# Reshaping a nanobody against a Croceicoccus pelagius protein

The surface covered by this nanobody was a largely hydrophobic patch of helices and adjoining loops, edged by polar side chains and by the tryptophan that ends the chain. It belonged to the antitoxin Xre/MbcA/ParS-like toxin-binding domain-containing protein of Croceicoccus pelagius.

Target sequence, possibly one domain of the protein: MLSANVAIGIRQVTRNFLYSPAELTDRLDLHFNEATVLKLNKLKTRALLSSIVDDLRVIVGDRSVVNWIRASNPSFEGRSAIEVMLGDAHGVERVQRYVKAVAINPW

Starting nanobody (VHH): DVQLQESGGGSVQAGGSLTLSCTASGLLVDSLLMGWYRQAPGKERELIATILSNGRTKYKDSVQGRFIITRDNTGDNTKSTVTLQMNRLKPEDTAVYYCNTKDPLTGVQTWGQGTRVTVSS

Computed backbone of the complex, before any changes:
């Protein structure tokens, strides 16, 4: 078994890292108009989206982040998370709260 | 939908080892929690071991240190295989072991048919 310190080091304390607008666009596979509507240059929006991306990476893995954000989701009345974020007042906050709750107890 | 294929199981003497395997097939299965529950006669089904897409694990206390779950999500997100290595088996480990997948974000679960494990004293 690998030592606990090595395993912990792989997961490093970077959870509070803020992704740049370019990194968020890439990790969420945002179209130009979606990036514009989300206002990626706003610090609060970057923080919320960074939280969503980091938690999803842990829960579903890097490869599934984009698919999850765009899939129809019963928790959002059949809409996708991206539809909620683009269309609802406080939609990004709603998605962030949902994903954070799962990340705290994914089991 | 997710399809599960289980293998392994059988009878062993106390102190022996067994390996269970479960392969999930379907869309985005590498994003699912995978693992095993077990149900002994007269008892409720209980979580034994589970593993996230990123390899993070959780074990029931009574099997920690004896059971090892590992996961292979190689290259293709339509198949994911988990293996449960069960060491130093005890008669109280006798149960039907069910492979399980759970979507951590929706809670939707899929269950295998179950694999009997019998540990004789």
């Amino acid at each position: 078994m690998l030592s606990a310190n090595v395993a912990i080091g792989i997961r490093q304390v970077t959870r509070n890292f803020l992704y740049s607008p370019a990194e968020l666009t890439d990790r969420l596979d945002l179209h130009f108009n979606e990036a514009t509507v989300l206002k990626l240059n706003k610090l609060k929006t970057r923080a919320l989206l960074s939280s969503i991306v980091d938690d999803l990476r842990v829960i579903v893995g890097d490869r599934s982040v984009v698919n999850w954000i765009r899939a129809s989701n019963p928790s959002f009345e059949g809409r996708s998370a991206i539809e909620v974020m683009l269309g609802d007042a406080h939609g990004v906050e709603r998605v962030q709260r949902y994903v954070k709750a799962v990340a705290i107890n994914p089991w | 939908d997710v399809q599960l294929q289980e293998s392994g199981g059988g009878s062993v003497q106390a102190g022996g080892s067994l390996t269970l395997s479960c392969t999930a097939s379907g869309l985005l299965v590498d994003s699912l929690l995978m693992g095993w529950y077990r149900q002994a006669p007269g008892k409720e089904r209980e979580l034994i071991a589970t593993i996230l897409s990123n390899g993070r694990t959780k074990y029931k206390d009574s099997v920690q240190g004896r059971f090892i779950i590992t996961r292979d999500n190689t290259g293709d997100n339509t198949k994911s295989t988990v293996t449960l290595q069960m060491n130093r088996l005890k008669p109280e480990d006798t149960a039907v072991y069910y492979c399980n997948t759970k979507d951590p974000l929706t809670g939707v679960q899929t269950w295998g048919q179950g694999t009997r494990v019998t540990v004789s004293s």

Residues are numbered sequentially along each chain, without an antibody numbering scheme. Nothing was measured: all structures were predicted, and each outcome came from comparing computed interfaces.

In the starting model, Leu33 in the binder's first hypervariable loop (CDR1) and Thr50, Leu52 and Lys58 in CDR2 gathered around the target's terminal Trp107. Binder Ser31, Ser53 and Pro104 lay against target Val60. Each step below made substitutions in the parent, meaning the best nanobody up to that point.

## Step 1: Thr50 to Ala, Ser53 to Asn, Leu105 to Ile

Changing Thr50 to Ala and Ser53 to Asn in CDR2, with Leu105 to Ile in CDR3, left predicted affinity about the same. The new residues still touched target Trp107, Val60 and Trp68, respectively, although position 53 lost its hydrogen bond to the Val60 backbone. Preserved packing may explain the tolerance. The parent was kept.

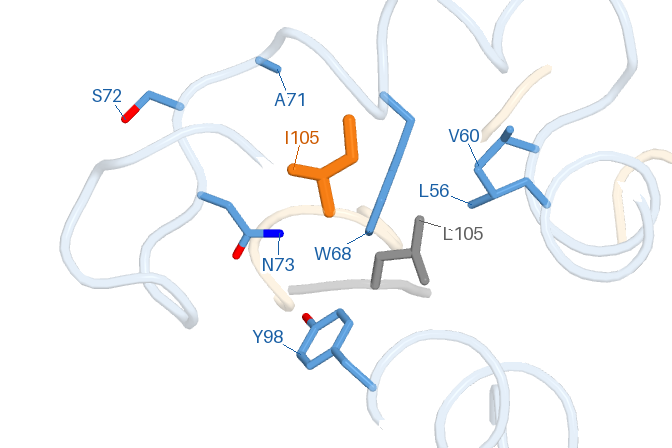
Leu105 to Ile near target Trp68, Ala71 and Asn73, with the old side chain gray, the new one orange and target residues blue. Here and below, any dashes link polar atoms that lie close in one sampled model; a bond that most other predictions lack is treated as absent in the text.

## Step 2: Ser31 to Lys

Ser31 to Lys, in CDR1, was predicted to be harmful. Serine had rested against target Val60, whereas the variant could not be placed reliably and was dropped. A long, charged side chain may have been a poor neighbor for valine.

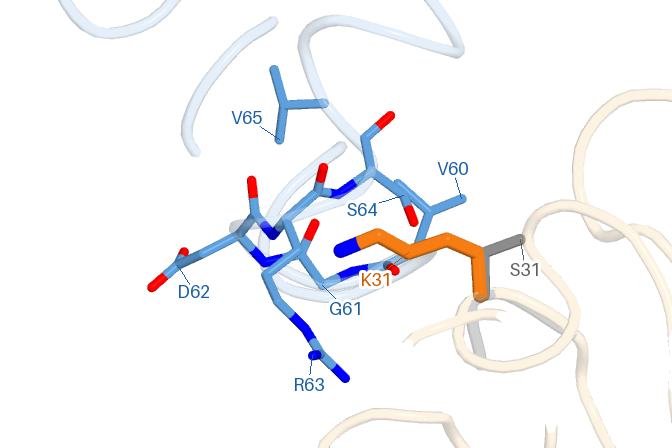
Ser31 to Lys, overlaid on the parent's pose, near target Val60, Arg63 and Ser64.

## Step 3: Lys102 to Val

Predicted affinity fell sharply with Lys102 to Val in CDR3. Lysine had donated a hydrogen bond to the backbone of target Trp107, which a short, nonpolar valine side chain cannot do. Losing that link to the chain's end may be why no convincing complex emerged. Lysine stayed.

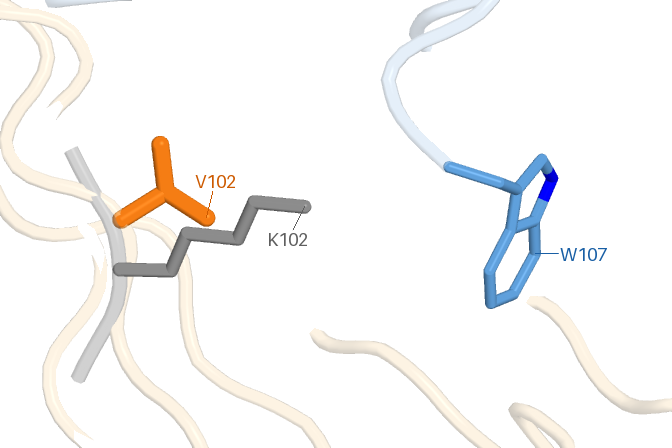
Lys102 to Val beside target Trp107.

## Step 4: Gly55 to Asp

Gly55 to Asp, in CDR2, was predicted to be harmless but brought no advantage. Neither residue touched the target consistently. Nearby, binder Ser53 gained a hydrogen bond to the backbone of target Ile59, apparently to little effect, and the substitution was not carried forward.

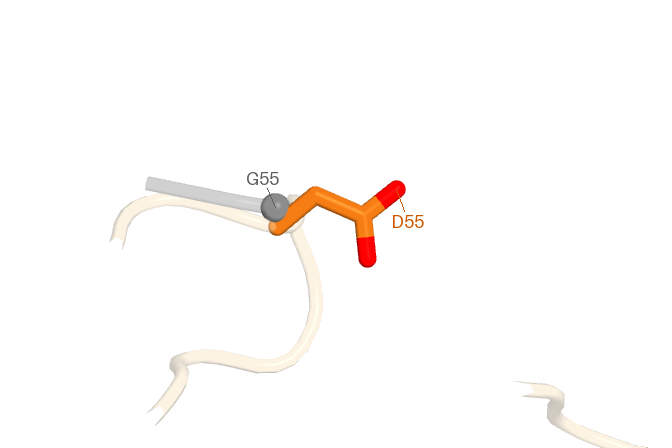
Gly55 to Asp, with no target residue near enough to draw.

## Step 5: Ser53 to Pro

With Ser53 to Pro, predicted affinity hardly moved. Like asparagine earlier, proline gave up the hydrogen bond to the backbone of target Val60 while still leaning on that residue, suggesting that the bond was dispensable in this pose. The parent was unchanged.

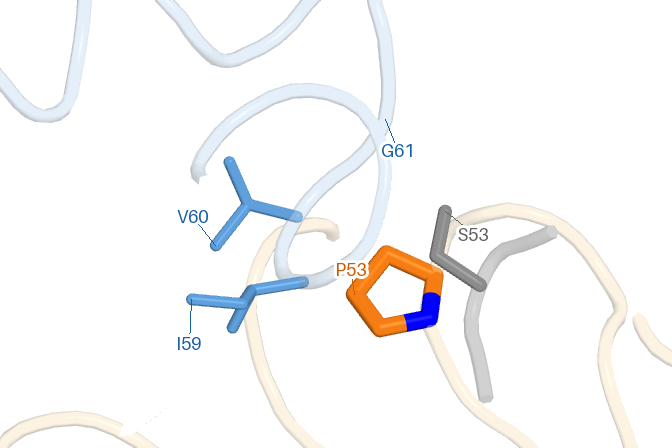
Ser53 to Pro beside target Ile59, Val60 and Gly61.

## Step 6: Ser31 to Phe

Ser31 to Phe was expected to reduce affinity and was set aside. A hydrophobic ring might seem a better partner than serine for target Val60, but the model found no dependable arrangement, leaving no contacts to explain the loss.

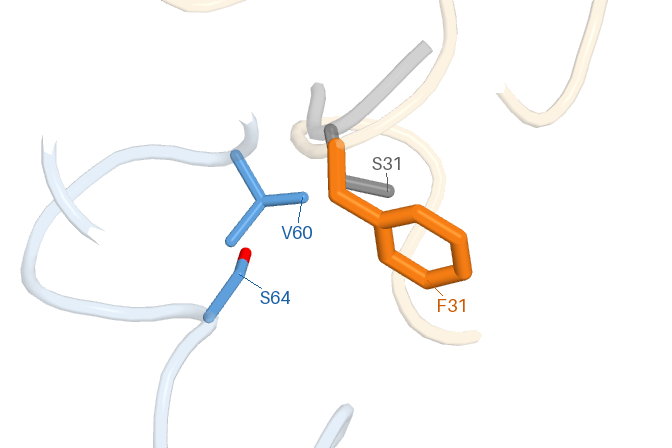
Ser31 to Phe near target Val60 and Ser64.

## Step 7: Leu52 to Phe

Leu52 to Phe, in CDR2, was expected to enhance affinity greatly. Leucine had touched target Pro106 and Trp107. With phenylalanine the binder shifted, and the ring settled against target Val58, Ile59, Ala103 and Pro106. Its broader face probably bridged these hydrophobic stretches better than leucine could.

Other contacts moved too. Target Trp107 lost its packing with binder Lys58 but gained contact with framework Leu47 and a hydrogen bond from Thr50. Binder Ser53 formed a backbone-to-backbone hydrogen bond with target Val58. This variant became the parent.

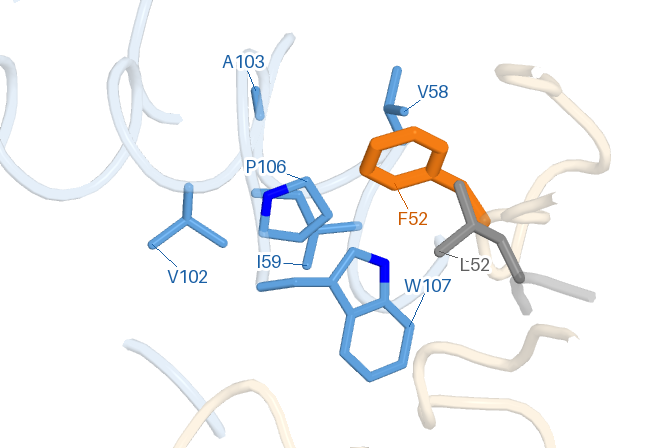
Leu52 to Phe among target Val58, Ile59, Ala103, Pro106 and Trp107.

## Step 8: Ser31 to Tyr

Predicted affinity fell steeply with Ser31 to Tyr. In the shifted pose, serine had hydrogen-bonded to target Ser64 and the Val60 backbone. Tyrosine holds its hydroxyl much farther out and perhaps could neither keep those bonds nor compensate for them, though its placement was too uncertain to tell. It was discarded.

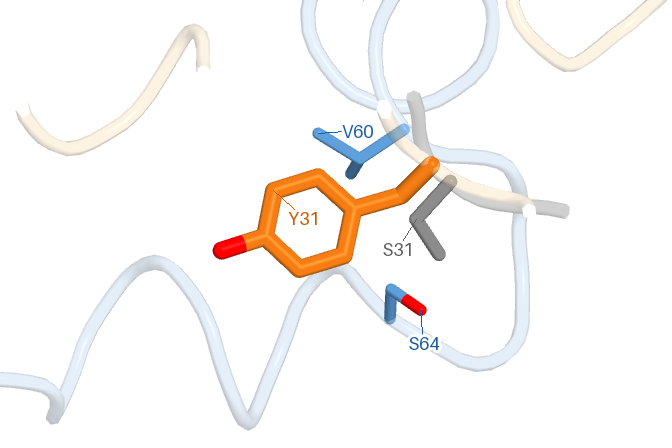
Ser31 to Tyr near target Val60 and Ser64.

## Step 9: Ser53 to Gly

Ser53 to Gly was predicted to be very harmful. Glycine made backbone hydrogen bonds with target Val58 and Ile59 but lost both the packing and the hydrogen bond at Val60, while binder Phe52 parted from target Ala103. Asparagine and proline had preserved the Val60 packing in the earlier pose, so its loss, or glycine's flexibility, may have been responsible. Serine was retained.

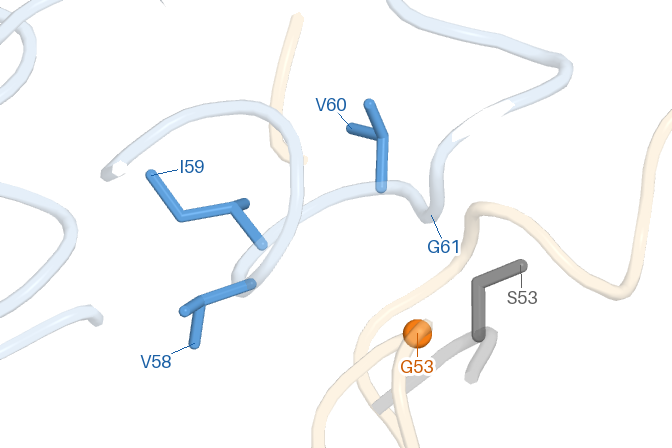
Ser53 to Gly alongside target Val58, Ile59 and Val60.

## Step 10: Ser53 to Met, Lys58 to Gln, Asn100 to Phe

Together, Ser53 to Met, Lys58 to Gln and Asn100 to Phe were expected to reduce affinity severely. In the parent, Ser53 had bonded to the target backbone at Val58 and Val60, Lys58 had done so at Ile104, and Asn100 in CDR3 had touched target Trp107. The variant had no trustworthy pose, and no single substitution could be blamed. None was kept.

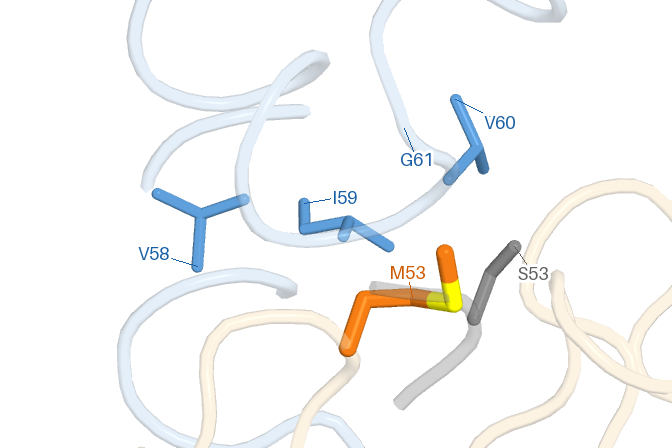
Ser53 to Met near target Val58, Ile59, Val60 and Gly61.

## Step 11: Ser31 to Asn, Phe52 to Leu, Arg56 to Ile

A large fall in predicted affinity followed Ser31 to Asn, Phe52 to Leu and Arg56 to Ile. The complex could not be modelled with confidence, and the parent stood. Reversing step 7 was a likely contributor, but Ser31's hydrogen bonds and the contact between CDR2 Arg56 and target Val58 were also at stake.

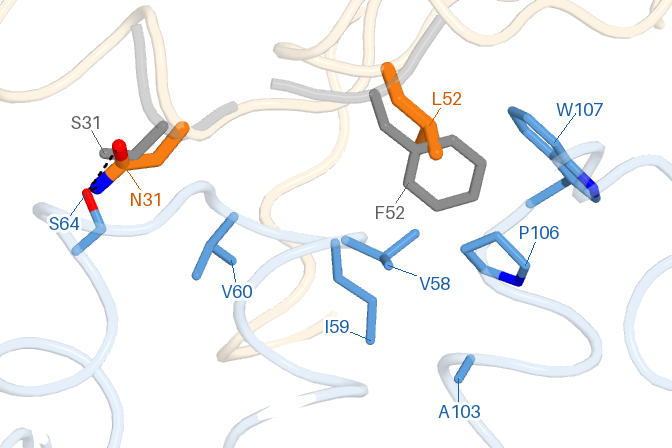
Phe52 to Leu and Ser31 to Asn, with target Val58, Ile59, Val60, Ser64 and Pro106.

## Step 12: Leu28 to Tyr, Ser31 to Trp, Asn100 to Leu

With Leu28 to Tyr, Ser31 to Trp and Asn100 to Leu, predicted affinity rose sharply. Trp31 exchanged serine's hydrogen bonds for packing across target Val60, Asn67 and Trp68. Leu100 offered a nonpolar surface to target Trp107, where asparagine had been. Tyr28 made no lasting contact, whereas leucine had grazed target Asn67, and binder Phe52 lost its contact with target Ala103.

The broad indole ring may have reached enough new surface to repay the lost bonds, although phenylalanine and tyrosine at position 31 had both fared badly. Leu100 could also have driven the gain. All three substitutions entered the new parent.

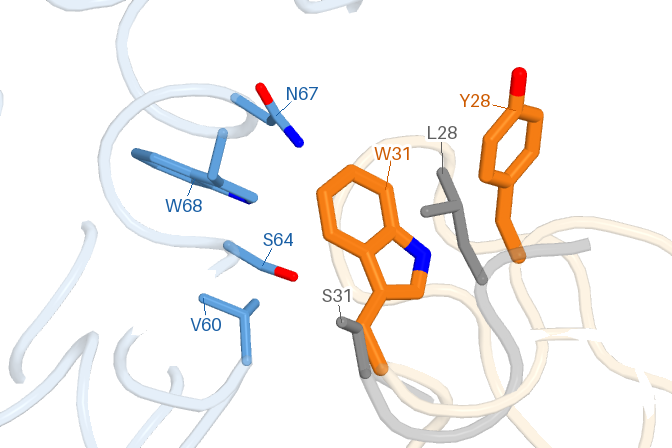
Ser31 to Trp and Leu28 to Tyr, with target Val60, Ser64, Asn67 and Trp68.

## Step 13: Asp30 to Arg, Thr50 to Val, Ser53 to Arg

The combination of Asp30 to Arg, Thr50 to Val and Ser53 to Arg was predicted to be highly harmful and was dropped. No reliable pose resulted, but each change had a plausible cost. Arg30 put positive charge near target Arg63, Val50 lacked the hydroxyl for bonding to target Trp107, and Arg53 may have crowded target Val60.

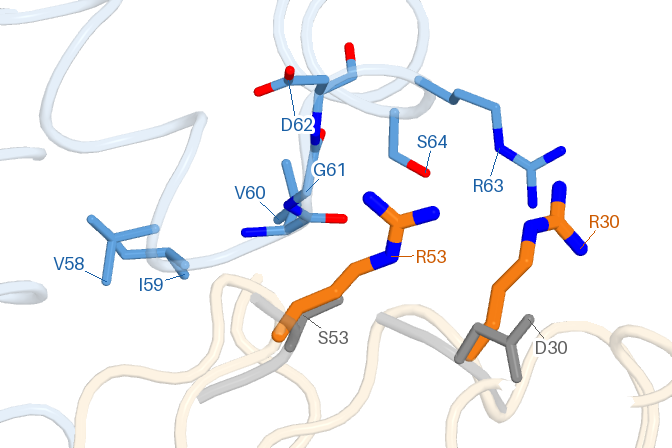
Ser53 to Arg and Asp30 to Arg, overlaid on the parent's pose, along target Val58 through Ser64.

## Step 14: Asp30 to Glu, Arg56 to Ile, Leu100 to Phe

Asp30 to Glu, Arg56 to Ile and Leu100 to Phe lowered predicted affinity greatly. Glu30 gained a salt bridge to target Arg63 and a hydrogen bond to Ser64, and Ile56 stayed against target Val58. However, Phe100 no longer held target Trp107, which also lost its hydrogen bond with binder Thr50. Binder Pro104 lost its links to target Val60 and Trp68. These losses apparently outweighed the added polar contacts, and the parent remained.

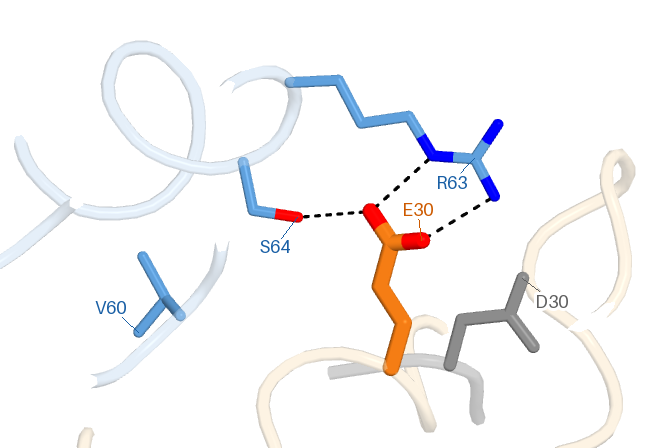
Asp30 to Glu near target Val60, Arg63 and Ser64.

## Step 15: Trp31 to Val, Phe52 to Leu, Leu100 to Gln

Changing Trp31 to Val, Phe52 to Leu and Leu100 to Gln was expected to reduce affinity drastically. The set removed the rings covering target Val58 through Val60 and made a neighbor of target Trp107 polar. Lost hydrophobic coverage was a reasonable explanation, although the binder's position was left unresolved. The set was rejected.

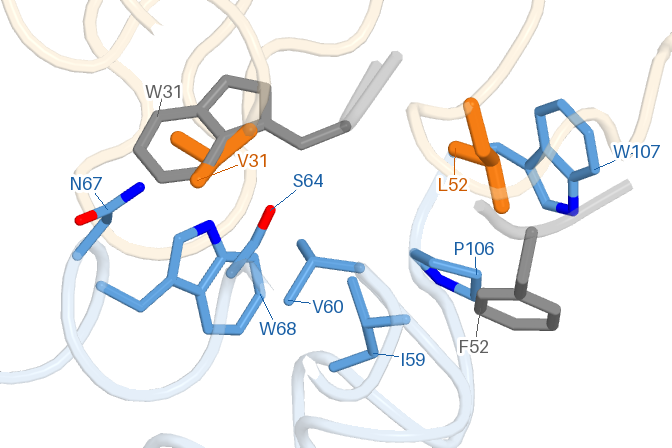
Trp31 to Val and Phe52 to Leu, with target Ile59, Val60, Trp68 and Pro106.

## Step 16: Asp30 to Gln, Leu33 to Met, Lys102 to Asp

After Asp30 to Gln, Leu33 to Met and Lys102 to Asp, predicted affinity fell far below the parent's. Asp30 had only brushed target Arg63, but Leu33 had rested on target Pro106 and Trp107, and Lys102 had bonded to their backbones. As in step 3, a variant lacking this lysine gave no credible complex. Aspartate may have been repelled by the oxygens at the target's terminus, though its effect was not isolated. Nothing was carried forward.

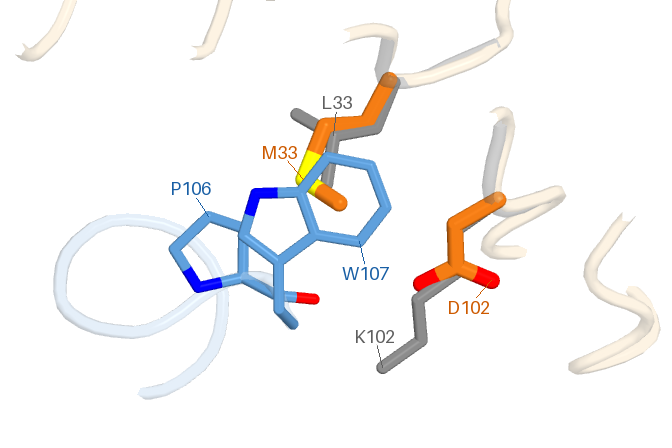
Leu33 to Met and Lys102 to Asp, overlaid on the parent's pose, beside target Pro106 and Trp107.

## Step 17: Trp31 to Asn, Arg56 to Ile, Leu100 to Asn

Trp31 to Asn, Arg56 to Ile and Leu100 to Asn were jointly predicted to be very harmful, so the parent was kept. Small amides replaced the hydrophobic partners of target Val60, Trp68 and Trp107, and the side chain beside target Val58 changed too. The geometry was uncertain, but the result echoed step 15 in suggesting that nonpolar packing at binder position 31, 100 or both mattered.

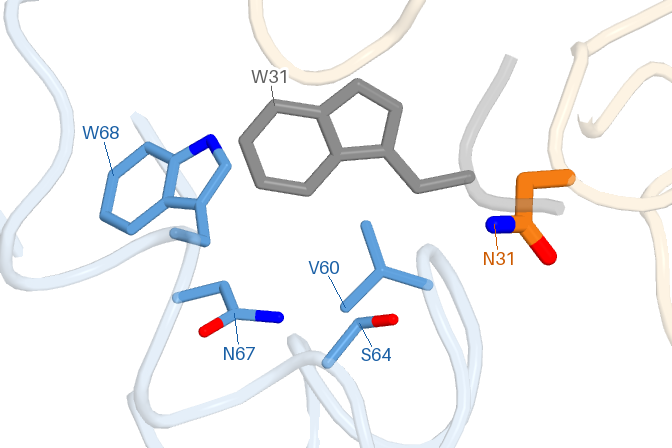
Trp31 to Asn near target Val60, Asn67 and Trp68.

## Step 18: Tyr28 to Phe, Leu100 to Ile, Pro104 to Phe

Tyr28 to Phe, Leu100 to Ile and Pro104 to Phe were predicted to be helpful as a group. Pro104 in CDR3 had touched target Ile59 and Val60 and made a backbone hydrogen bond to Trp68. Phenylalanine packed against all of these and reached on to target Leu56, Tyr98, Val99 and Val102.

Filling that hydrophobic pocket seemed the likeliest source of the gain, though it was not tested alone. Phe28 also met target Asn67, and Ile100 stayed on target Trp107. Binder Asp30 and Trp31 gained hydrogen bonds to target Ser64 and Asn67, respectively, while Ser53 lost its bond to the target Val60 backbone. The variant became the parent.

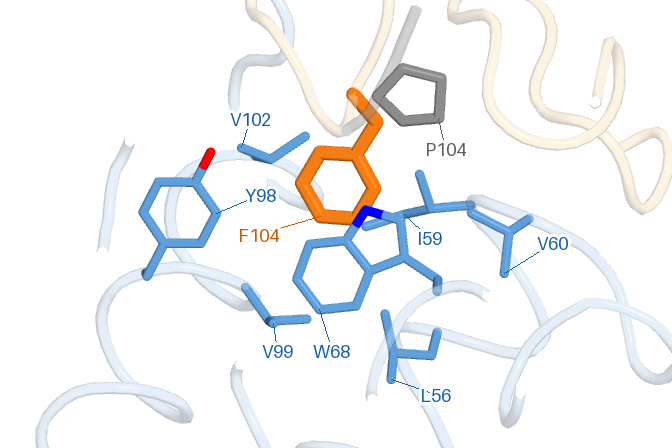
Pro104 to Phe among target Leu56, Ile59, Val60, Trp68, Tyr98, Val99 and Val102.

## Step 19: Asp30 to Leu, Leu33 to Ile, Leu105 to Phe

With Asp30 to Leu, Leu33 to Ile and Leu105 to Phe, predicted affinity fell heavily. Leu30 forfeited the salt bridge to target Arg63 and the hydrogen bond to Ser64. Ile33 traded target Val102 for Ile59, and Phe105 left target Trp68 to lie along Ala71 through Pro74. Binder Phe28 and Trp31 lost contacts as well. The added hydrophobicity seemed misplaced, and the variant was discarded.

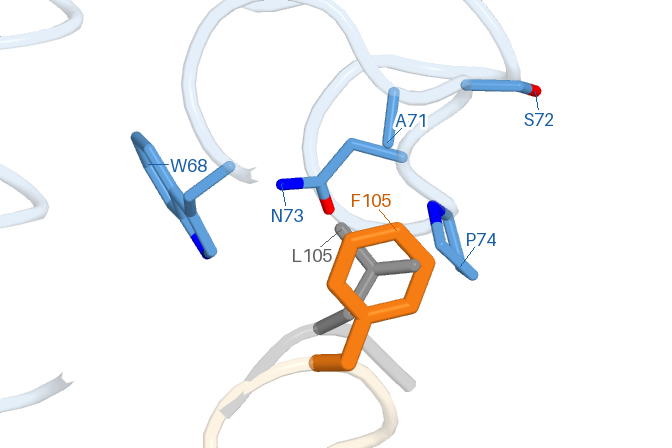
Leu105 to Phe near target Trp68, Ala71, Ser72, Asn73 and Pro74.

## The resulting design

The best design was the one from step 18, with predicted affinity far above that of the start. It carried Leu28 to Phe, Ser31 to Trp, Leu52 to Phe, Asn100 to Ile and Pro104 to Phe, and its interface was modelled with confidence.

Final nanobody: DVQLQESGGGSVQAGGSLTLSCTASGLFVDWLLMGWYRQAPGKERELIATIFSNGRTKYKDSVQGRFIITRDNTGDNTKSTVTLQMNRLKPEDTAVYYCITKDFLTGVQTWGQGTRVTVSS

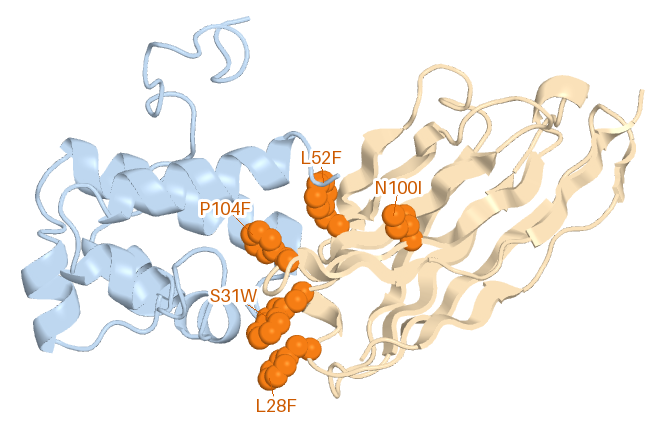
The whole final complex, with the target pale blue, the binder pale orange and side chains that differ from the start as orange spheres.

## What this target wants from a binder

The predictions favored aromatic side chains over the hydrophobic center: binder Phe52 against target Val58, Ile59 and Pro106, Trp31 across target Val60, Asn67 and Trp68, and Phe104 in the pocket lined by target Leu56, Trp68 and Tyr98. Only Phe52 showed its benefit as a single substitution.

Around target Trp107, they favored aliphatic residues at binder positions 33, 47 and 100, a hydroxyl at 50, and Lys102 reaching the terminal backbone. Elsewhere, the preferred design kept Ser53 against target Val60, Leu105 against target Trp68 and an acidic Asp30 facing target Arg63.

The clearest choices to avoid in the binder were Val102, Gly53, and Lys, Phe or Tyr at position 31, each predicted to be harmful alone. Phe100 and removal of the acid at position 30 were also suspect, though tried only in combinations. Overall, the predictions favored hydrophobic bulk where it fitted the surface and left the surrounding contacts largely intact.